A nanobody against an antibiotic biosynthesis monooxygenase

The target is an antibiotic biosynthesis monooxygenase from Ktedonobacterales, possibly a single domain of the full protein. The binder is a nanobody with three binding loops, CDR1 to CDR3.

Target sequence: MIIVVFKHRPRAGVNLQEYDQFIKDLYLLGKQIPGFLSVSEYSAENGDRVAIEHFATMQALEQWRAFPEHIRMIQLGWERFYGSYTAQVCTTVSSVSWSVDSPVVKEEKG

Starting nanobody: QVQLQESGGGLVQPGGSLRLSCAASGRTFTILVSSWFRQAPGKEREFVATANRSLSITFYADSVQGRFTVSRDNAKNTVYLQMNSLKPEDTAVYYCAILARLEDGDENYYWGQGTQVTVSS

Co-folded model of the target and the binder:
Amino acid sequence: MIIVVFKHRPRAGVNLQEYDQFIKDLYLLGKQIPGFLSVSEYSAENGDRVAIEHFATMQALEQWRAFPEHIRMIQLGWERFYGSYTAQVCTTVSSVSWSVDSPVVKEEKG
Amino acid sequence: QVQLQESGGGLVQPGGSLRLSCAASGRTFTILVSSWFRQAPGKEREFVATANRSLSITFYADSVQGRFTVSRDNAKNTVYLQMNSLKPEDTAVYYCAILARLEDGDENYYWGQGTQVTVSS
């Protein structure tokens, strides 16, 4: 499992509704890439935004990195939307999941 | 600093060929992804082609599929766009972009300044 943690701080005064629509459209296309498993998006009260992307393999991440709409979105982010950003590429060591709606603990290998 | 410079643009007749080059200067780096975009007057920048380092992953815009080919010369750390069977609709400024890994392990995207391609009789 490959995990990408993309954190950014938007520029002051940018049109975040426009950005949010662009990124939503991009992720709909990205999910069609074999091995692009999921994406979760979060906003913090301090204005930071985080996307957590899951890939089955490094090959799937390579396809995402070469994906034309993704590259164009990075250009738009650099030109118009991002004040700063970081991206970390990680591998899963281990994971545990639990839900009140499904109380059986699920244990998965990384 | 890493700077990208496109070259190989110019005036060509319909049906002709050009080869664009994207050469990087400055710091030592490894190209992970290379891509080409173009922008015609009054239009938004549009995707043309992209490839990963091994060329095992490639994407081409439908309008150029079968006519344009990406390639690279690892010894020169240069990427190319071979453009065949050129049409007036291919007239645009062509931009190179790369995802590069620097010698310190940092990865970043870099964009060129563009080269003009004009296809007319």

The site comprises a helical stretch of the target, from Gln59 to Glu79, and a strand from Tyr85 to Val89. Residues are numbered sequentially along each chain, without an antibody numbering scheme. All structures and effects on binding are computed, not measured. Each design makes substitutions in the best nanobody so far, called the template.

1. S35M in CDR1 raises predicted affinity and gives a new template. The binder's Ser35 only grazes target Ile71, whereas methionine packs against it, probably because a longer nonpolar side chain covers this hydrophobic residue better. Nearby contacts shift too: binder Thr50 trades target Pro68 for Ile71, and binder Phe37 reaches target Gln75.

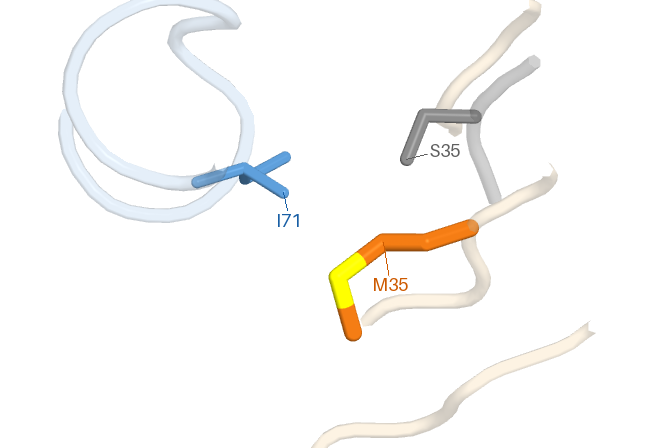
S35M beside target Ile71, with the old side chain in gray, the new one in orange and the target in blue. These views use one predicted model apiece and draw its polar contacts as dashes; the text goes by what most predictions agree on, which may be fewer bonds.

2. With L32F in CDR1 and L99F in CDR3, predicted binding is weaker, and the template stands. Binder Leu99 lies against target Arg65, which binder Leu32 just brushes. Two aromatic rings might crowd the arginine, but the variant cannot be placed reliably, and neither substitution can be blamed alone.

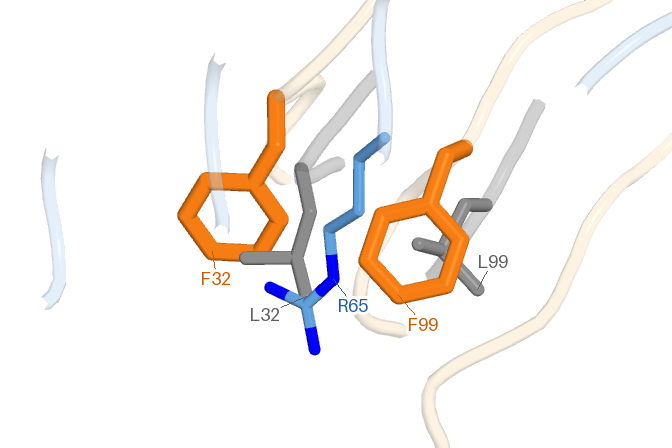
L32F and L99F with target Arg65.

3. L32V alone makes the nanobody less likely to bind, by the model, so leucine stays. Valine makes fuller contact with target Arg65 than leucine does, but binder Thr50 loses touch with target Ala66. A closer fit at one point may come at the expense of another.

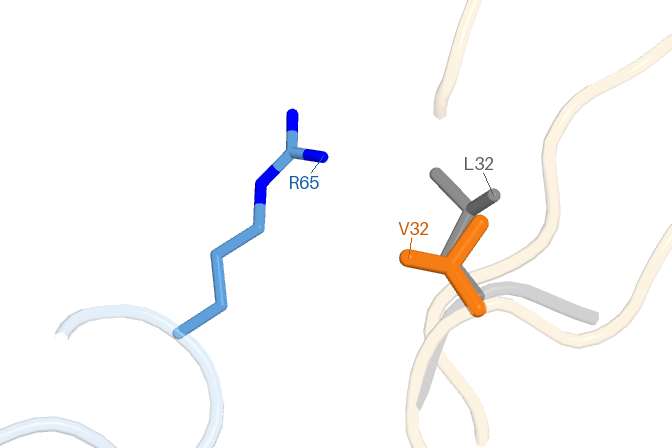
L32V with target Arg65.

4. After F59L in CDR2, predicted affinity falls sharply, and the substitution is dropped. In the template, the ring of binder Phe59 rests on target Ala66, Phe67 and Pro68. The leucine variant has no dependable modelled structure, but the result suggests that hydrophobicity alone cannot replace the ring.

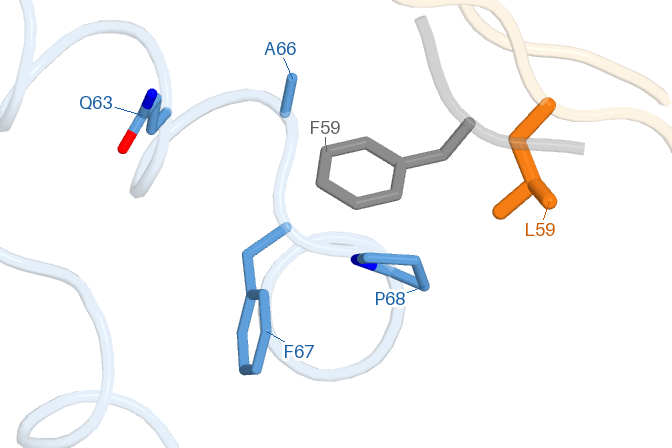
F59L with target Gln63, Ala66, Phe67 and Pro68.

5. F59S, at the same position, gives weaker predicted binding, and phenylalanine is retained. Small, polar serine would be unlikely to cover the same nonpolar patch, although its placement is uncertain. The contacts do not explain why it costs less than leucine.

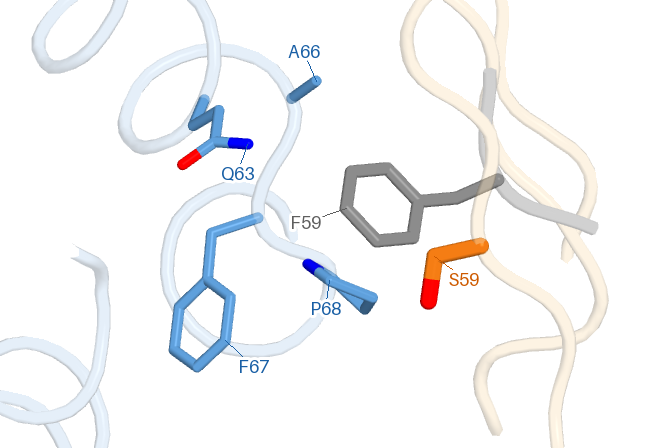
F59S with target Gln63, Ala66, Phe67 and Pro68.

6. With V33D in CDR1 and D106W in CDR3, predicted binding is stronger, and both enter the template. Binder Asp106 has no stable partner, whereas tryptophan lies over Thr86 and Gln88 of the target strand. At binder position 33, valine's packing on target Arg65 gives way to a light touch on Arg65 and Ala66. The broad indole ring and the negative charge near the arginine could each help, and this design does not separate them.

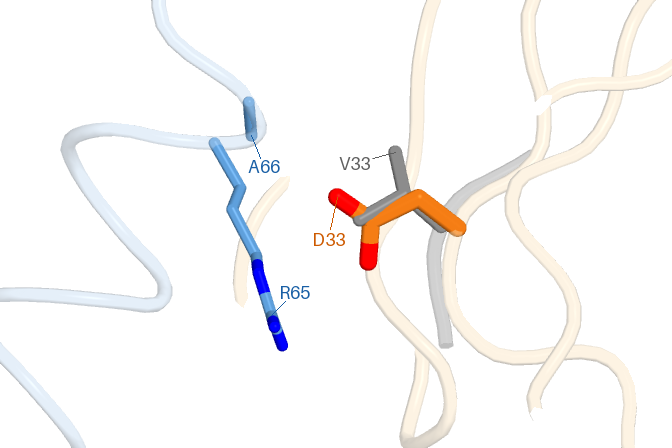
V33D with target Arg65 and Ala66.

7. N52K in CDR2 leaves the nanobody far less likely to bind, by the model, and is discarded. Binder Asn52 forms a hydrogen bond with target Glu62. Lysine might seem a natural partner for glutamate, yet no reliable complex emerges. The position may suit a short polar group better than a long charged one.

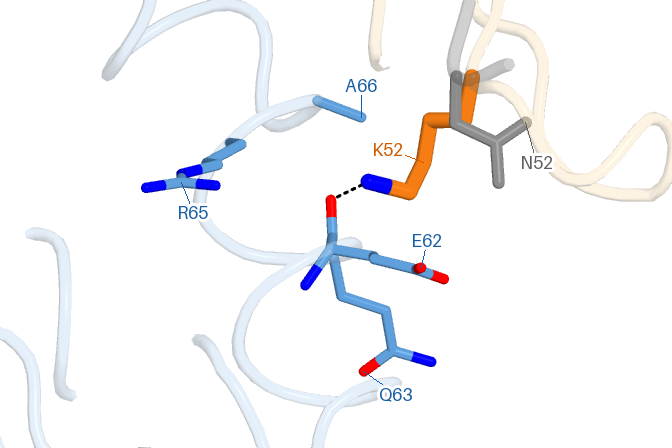
N52K with target Glu62, Gln63, Arg65 and Ala66.

8. M35Q brings a large fall in predicted affinity, so the template keeps methionine. Glutamine has a similar length but would present a polar amide to target Ile71, where methionine offers a nonpolar surface. A cost of burying that amide is plausible, though the variant's position on the target is unresolved.

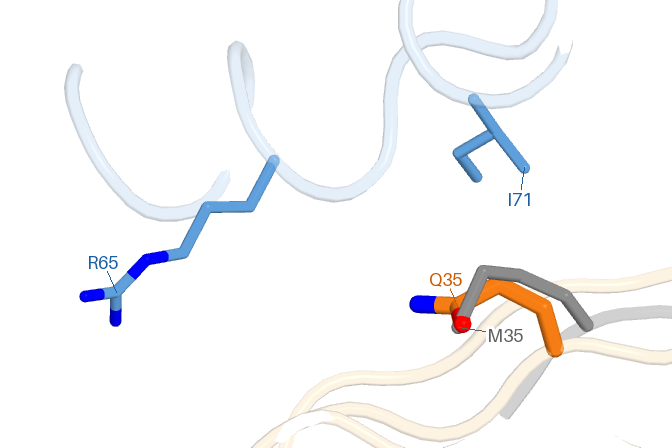
M35Q with target Arg65 and Ile71.

9. When R101G and N108M are combined in CDR3, predicted affinity rises, and both are carried forward. Glycine makes no lasting contact, but it removes a positive charge close to target Arg65. Methionine, like the asparagine before it, only skims target Tyr85. Elsewhere, binder Asp33 settles against target Arg65, binder Arg45 gains a salt bridge to target Glu79, and binder Asp104 gains a backbone hydrogen bond to target Gln88. Relief of repulsion is a reasonable explanation, but the gain belongs to the pair.

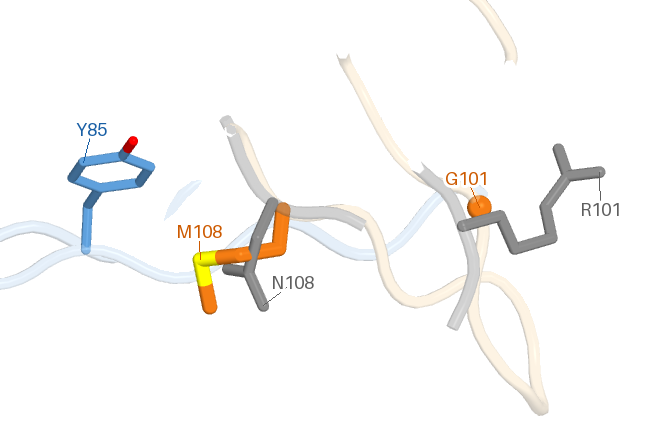
R101G and N108M with target Tyr85.

10. L32A together with T50V in CDR2 weakens predicted binding, and neither is kept. Local contacts hardly change: binder position 32 still brushes target Arg65, and valine meets target Ala66 and Ile71 as threonine does. The salt bridge from binder Arg45 to target Glu79 disappears, which may contribute, but its loss cannot be assigned to either substitution.

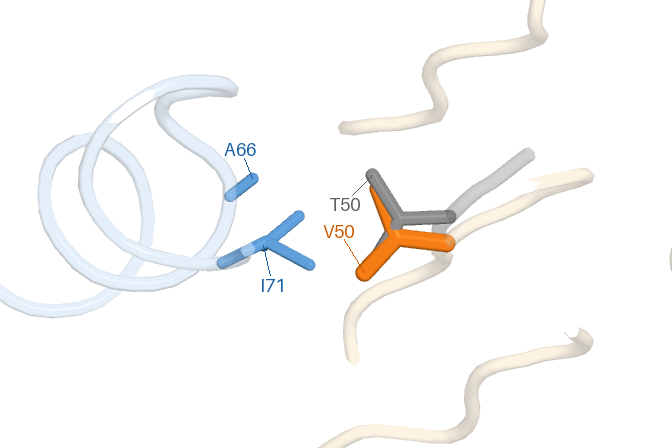
T50V with target Ala66 and Ile71.

11. With W106N, predicted affinity falls, and tryptophan remains in the template. Its ring spans target Thr86, Ala87 and Gln88, which asparagine scarcely reaches. Backbone hydrogen bonds from binder Asp104 to target Gln88 and from binder Gly105 to target Val89 also vanish. The large side chain therefore appears both to cover the strand and to hold the neighbouring loop against it.

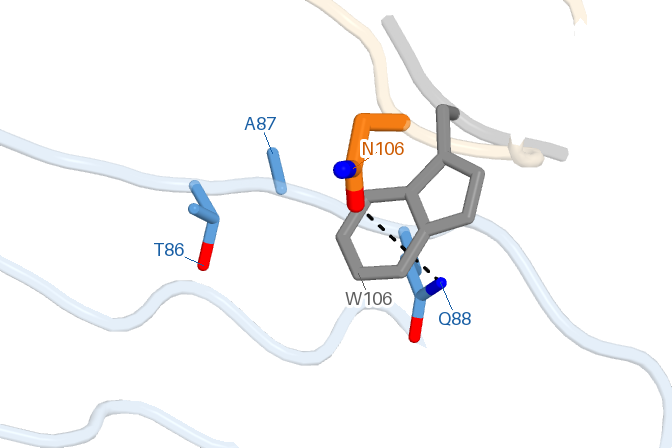
W106N with target Thr86, Ala87 and Gln88.

12. L32F paired with Y109F in CDR3 makes predicted binding much weaker, leaving the template unchanged. Binder Tyr109 contacts target Ile74 and Tyr85, while phenylalanine, lacking the hydroxyl, keeps only Ile74. Binder position 32 stays at the fringe of target Arg65, and a hydrogen bond gained between binder Asn52 and target Glu62 does not compensate. Either substitution could be responsible, particularly as L32F also appears in design 2.

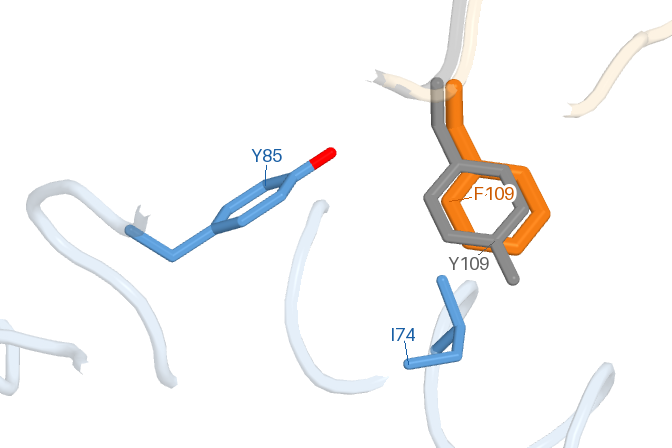
Y109F with target Ile74 and Tyr85.

13. D33V and W106D, which restore two starting residues, make the nanobody far less likely to bind, by the model, and are not adopted. Valine still packs against target Arg65, though without a complementary charge. Aspartate at binder position 106 loses target Thr86 and hardly meets Ala87 and Gln88, and the same backbone hydrogen bonds break as in design 11. This fits a role for the tryptophan without excluding one for binder Asp33.

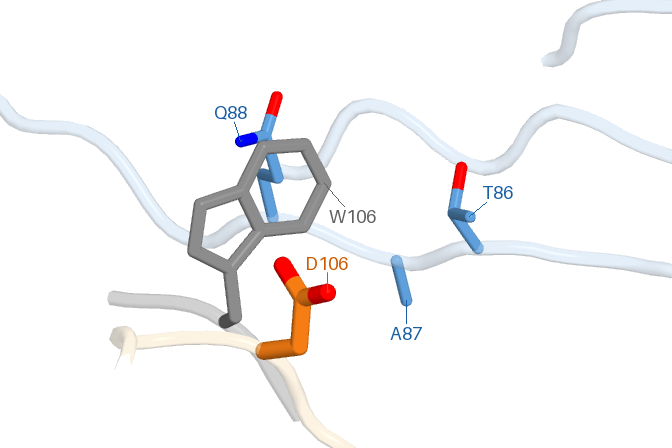
W106D with target Thr86, Ala87 and Gln88.

14. M35I gives stronger predicted binding and joins the template. Both side chains pack against target Ile71, but branched isoleucine is less flexible and may fit with less loss of freedom. Binder Arg45 gains a backbone hydrogen bond to target Gln75 and binder Asn52 closes on target Glu62, while binder Phe47 leaves target Pro68.

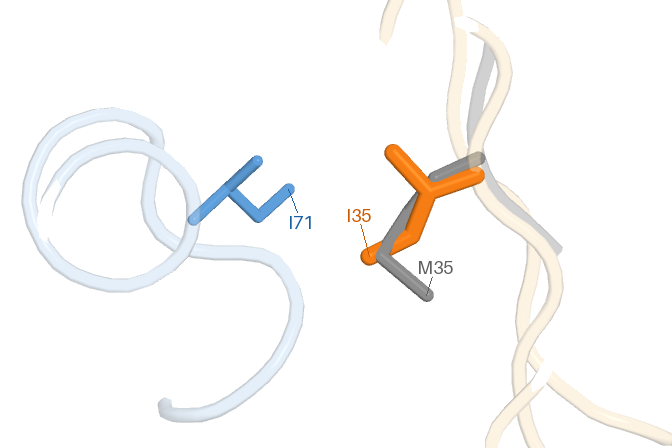
M35I with target Ile71.

15. Under I35T and F59I, predicted affinity falls steeply, and both are set aside. Threonine still meets target Ile71 but brings a hydroxyl to a nonpolar contact. Binder Phe59 has no persistent contact in this template, whereas its replacement reaches target Ala66 and Pro68. Losses elsewhere include the salt bridge from binder Glu44 to target Arg72 and the bond from binder Arg45 to target Gln75. Earlier designs show both positions to be sensitive, so either may contribute.

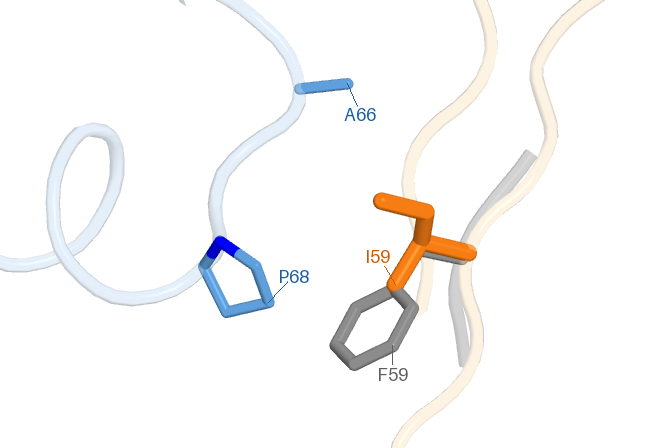
F59I with target Ala66 and Pro68.

16. For I57H in CDR2 with M108D, predicted binding is much weaker, and the template is retained. Histidine preserves isoleucine's contacts with target Glu62 and Gln63. Binder Met108, which by now packs against target Tyr85, is exchanged for an aspartate that hydrogen-bonds to it. That bond may not repay the cost of stripping water from a carboxylate, although the two substitutions are not separated. Binder Glu44 also loses its salt bridge to target Arg72, and binder Asn52 its packing on target Glu62.

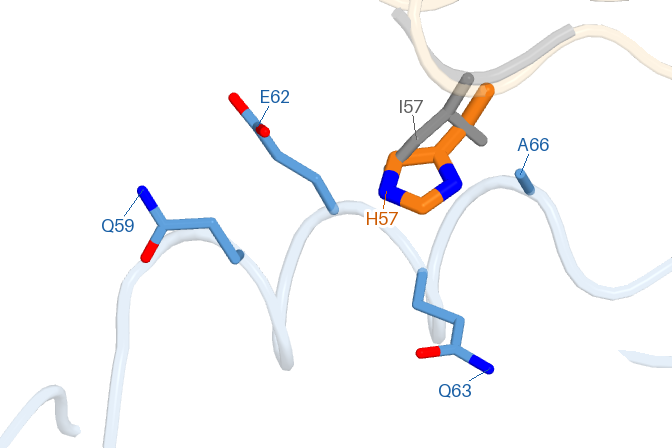
I57H with target Gln59, Glu62, Gln63 and Ala66.

17. E107A in CDR3 lowers predicted affinity greatly, so glutamate stays. Binder Glu107 forms a salt bridge with target Arg65, shares a backbone hydrogen bond with target Ala87 and lies against target Val89. Alanine retains only a faint contact with Ala87, while binder Asp104 and Met108 lose their hold on the strand. The glutamate seems to anchor CDR3 to both parts of the site.

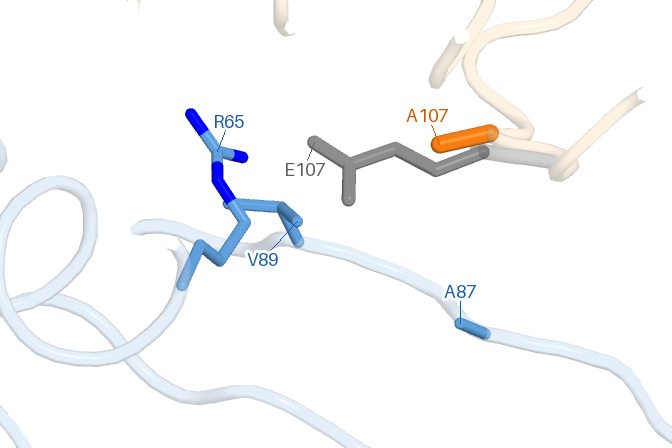
E107A with target Arg65, Ala87 and Val89.

The best nanobody is design 14, which carries V33D, S35I, R101G, D106W and N108M relative to the start. Its predicted binding is much stronger than that of the starting nanobody, and its interface is modelled with confidence.

Final nanobody: QVQLQESGGGLVQPGGSLRLSCAASGRTFTILDSIWFRQAPGKEREFVATANRSLSITFYADSVQGRFTVSRDNAKNTVYLQMNSLKPEDTAVYYCAILAGLEDGWEMYYWGQGTQVTVSS

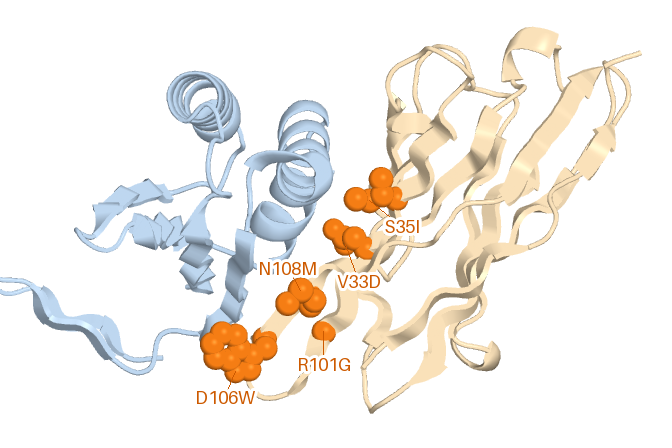
The final complex, with the target in pale blue, the binder in pale orange and the side chains that differ from the start as orange spheres.

On the target's helices, the predictions favor a nonpolar core bordered by complementary charges. Target Ile71 is best served by isoleucine at binder position 35, among the residues tried, alongside binder Phe37, Phe47 and Thr50. Target Arg65 pairs with the binder's acidic Asp33 and Glu107, while the framework residues Glu44 and Arg45 of the binder pair with target Arg72 and Glu79. Along the target strand, the predictions favor a CDR3 held by backbone hydrogen bonds, with a large aromatic side chain at 106 and glutamate at 107, accompanied in the best design by Met108 and Tyr109.

In the binder, the predictions argue against polar residues at 35, small polar residues at 106, lysine at 52, alanine at 107 and the replacements tried for Leu32 and Phe59, even though these two make little direct contact in the final complex. Paired substitutions suggest, less firmly, avoiding a positive charge near target Arg65 and an acid at binder position 108.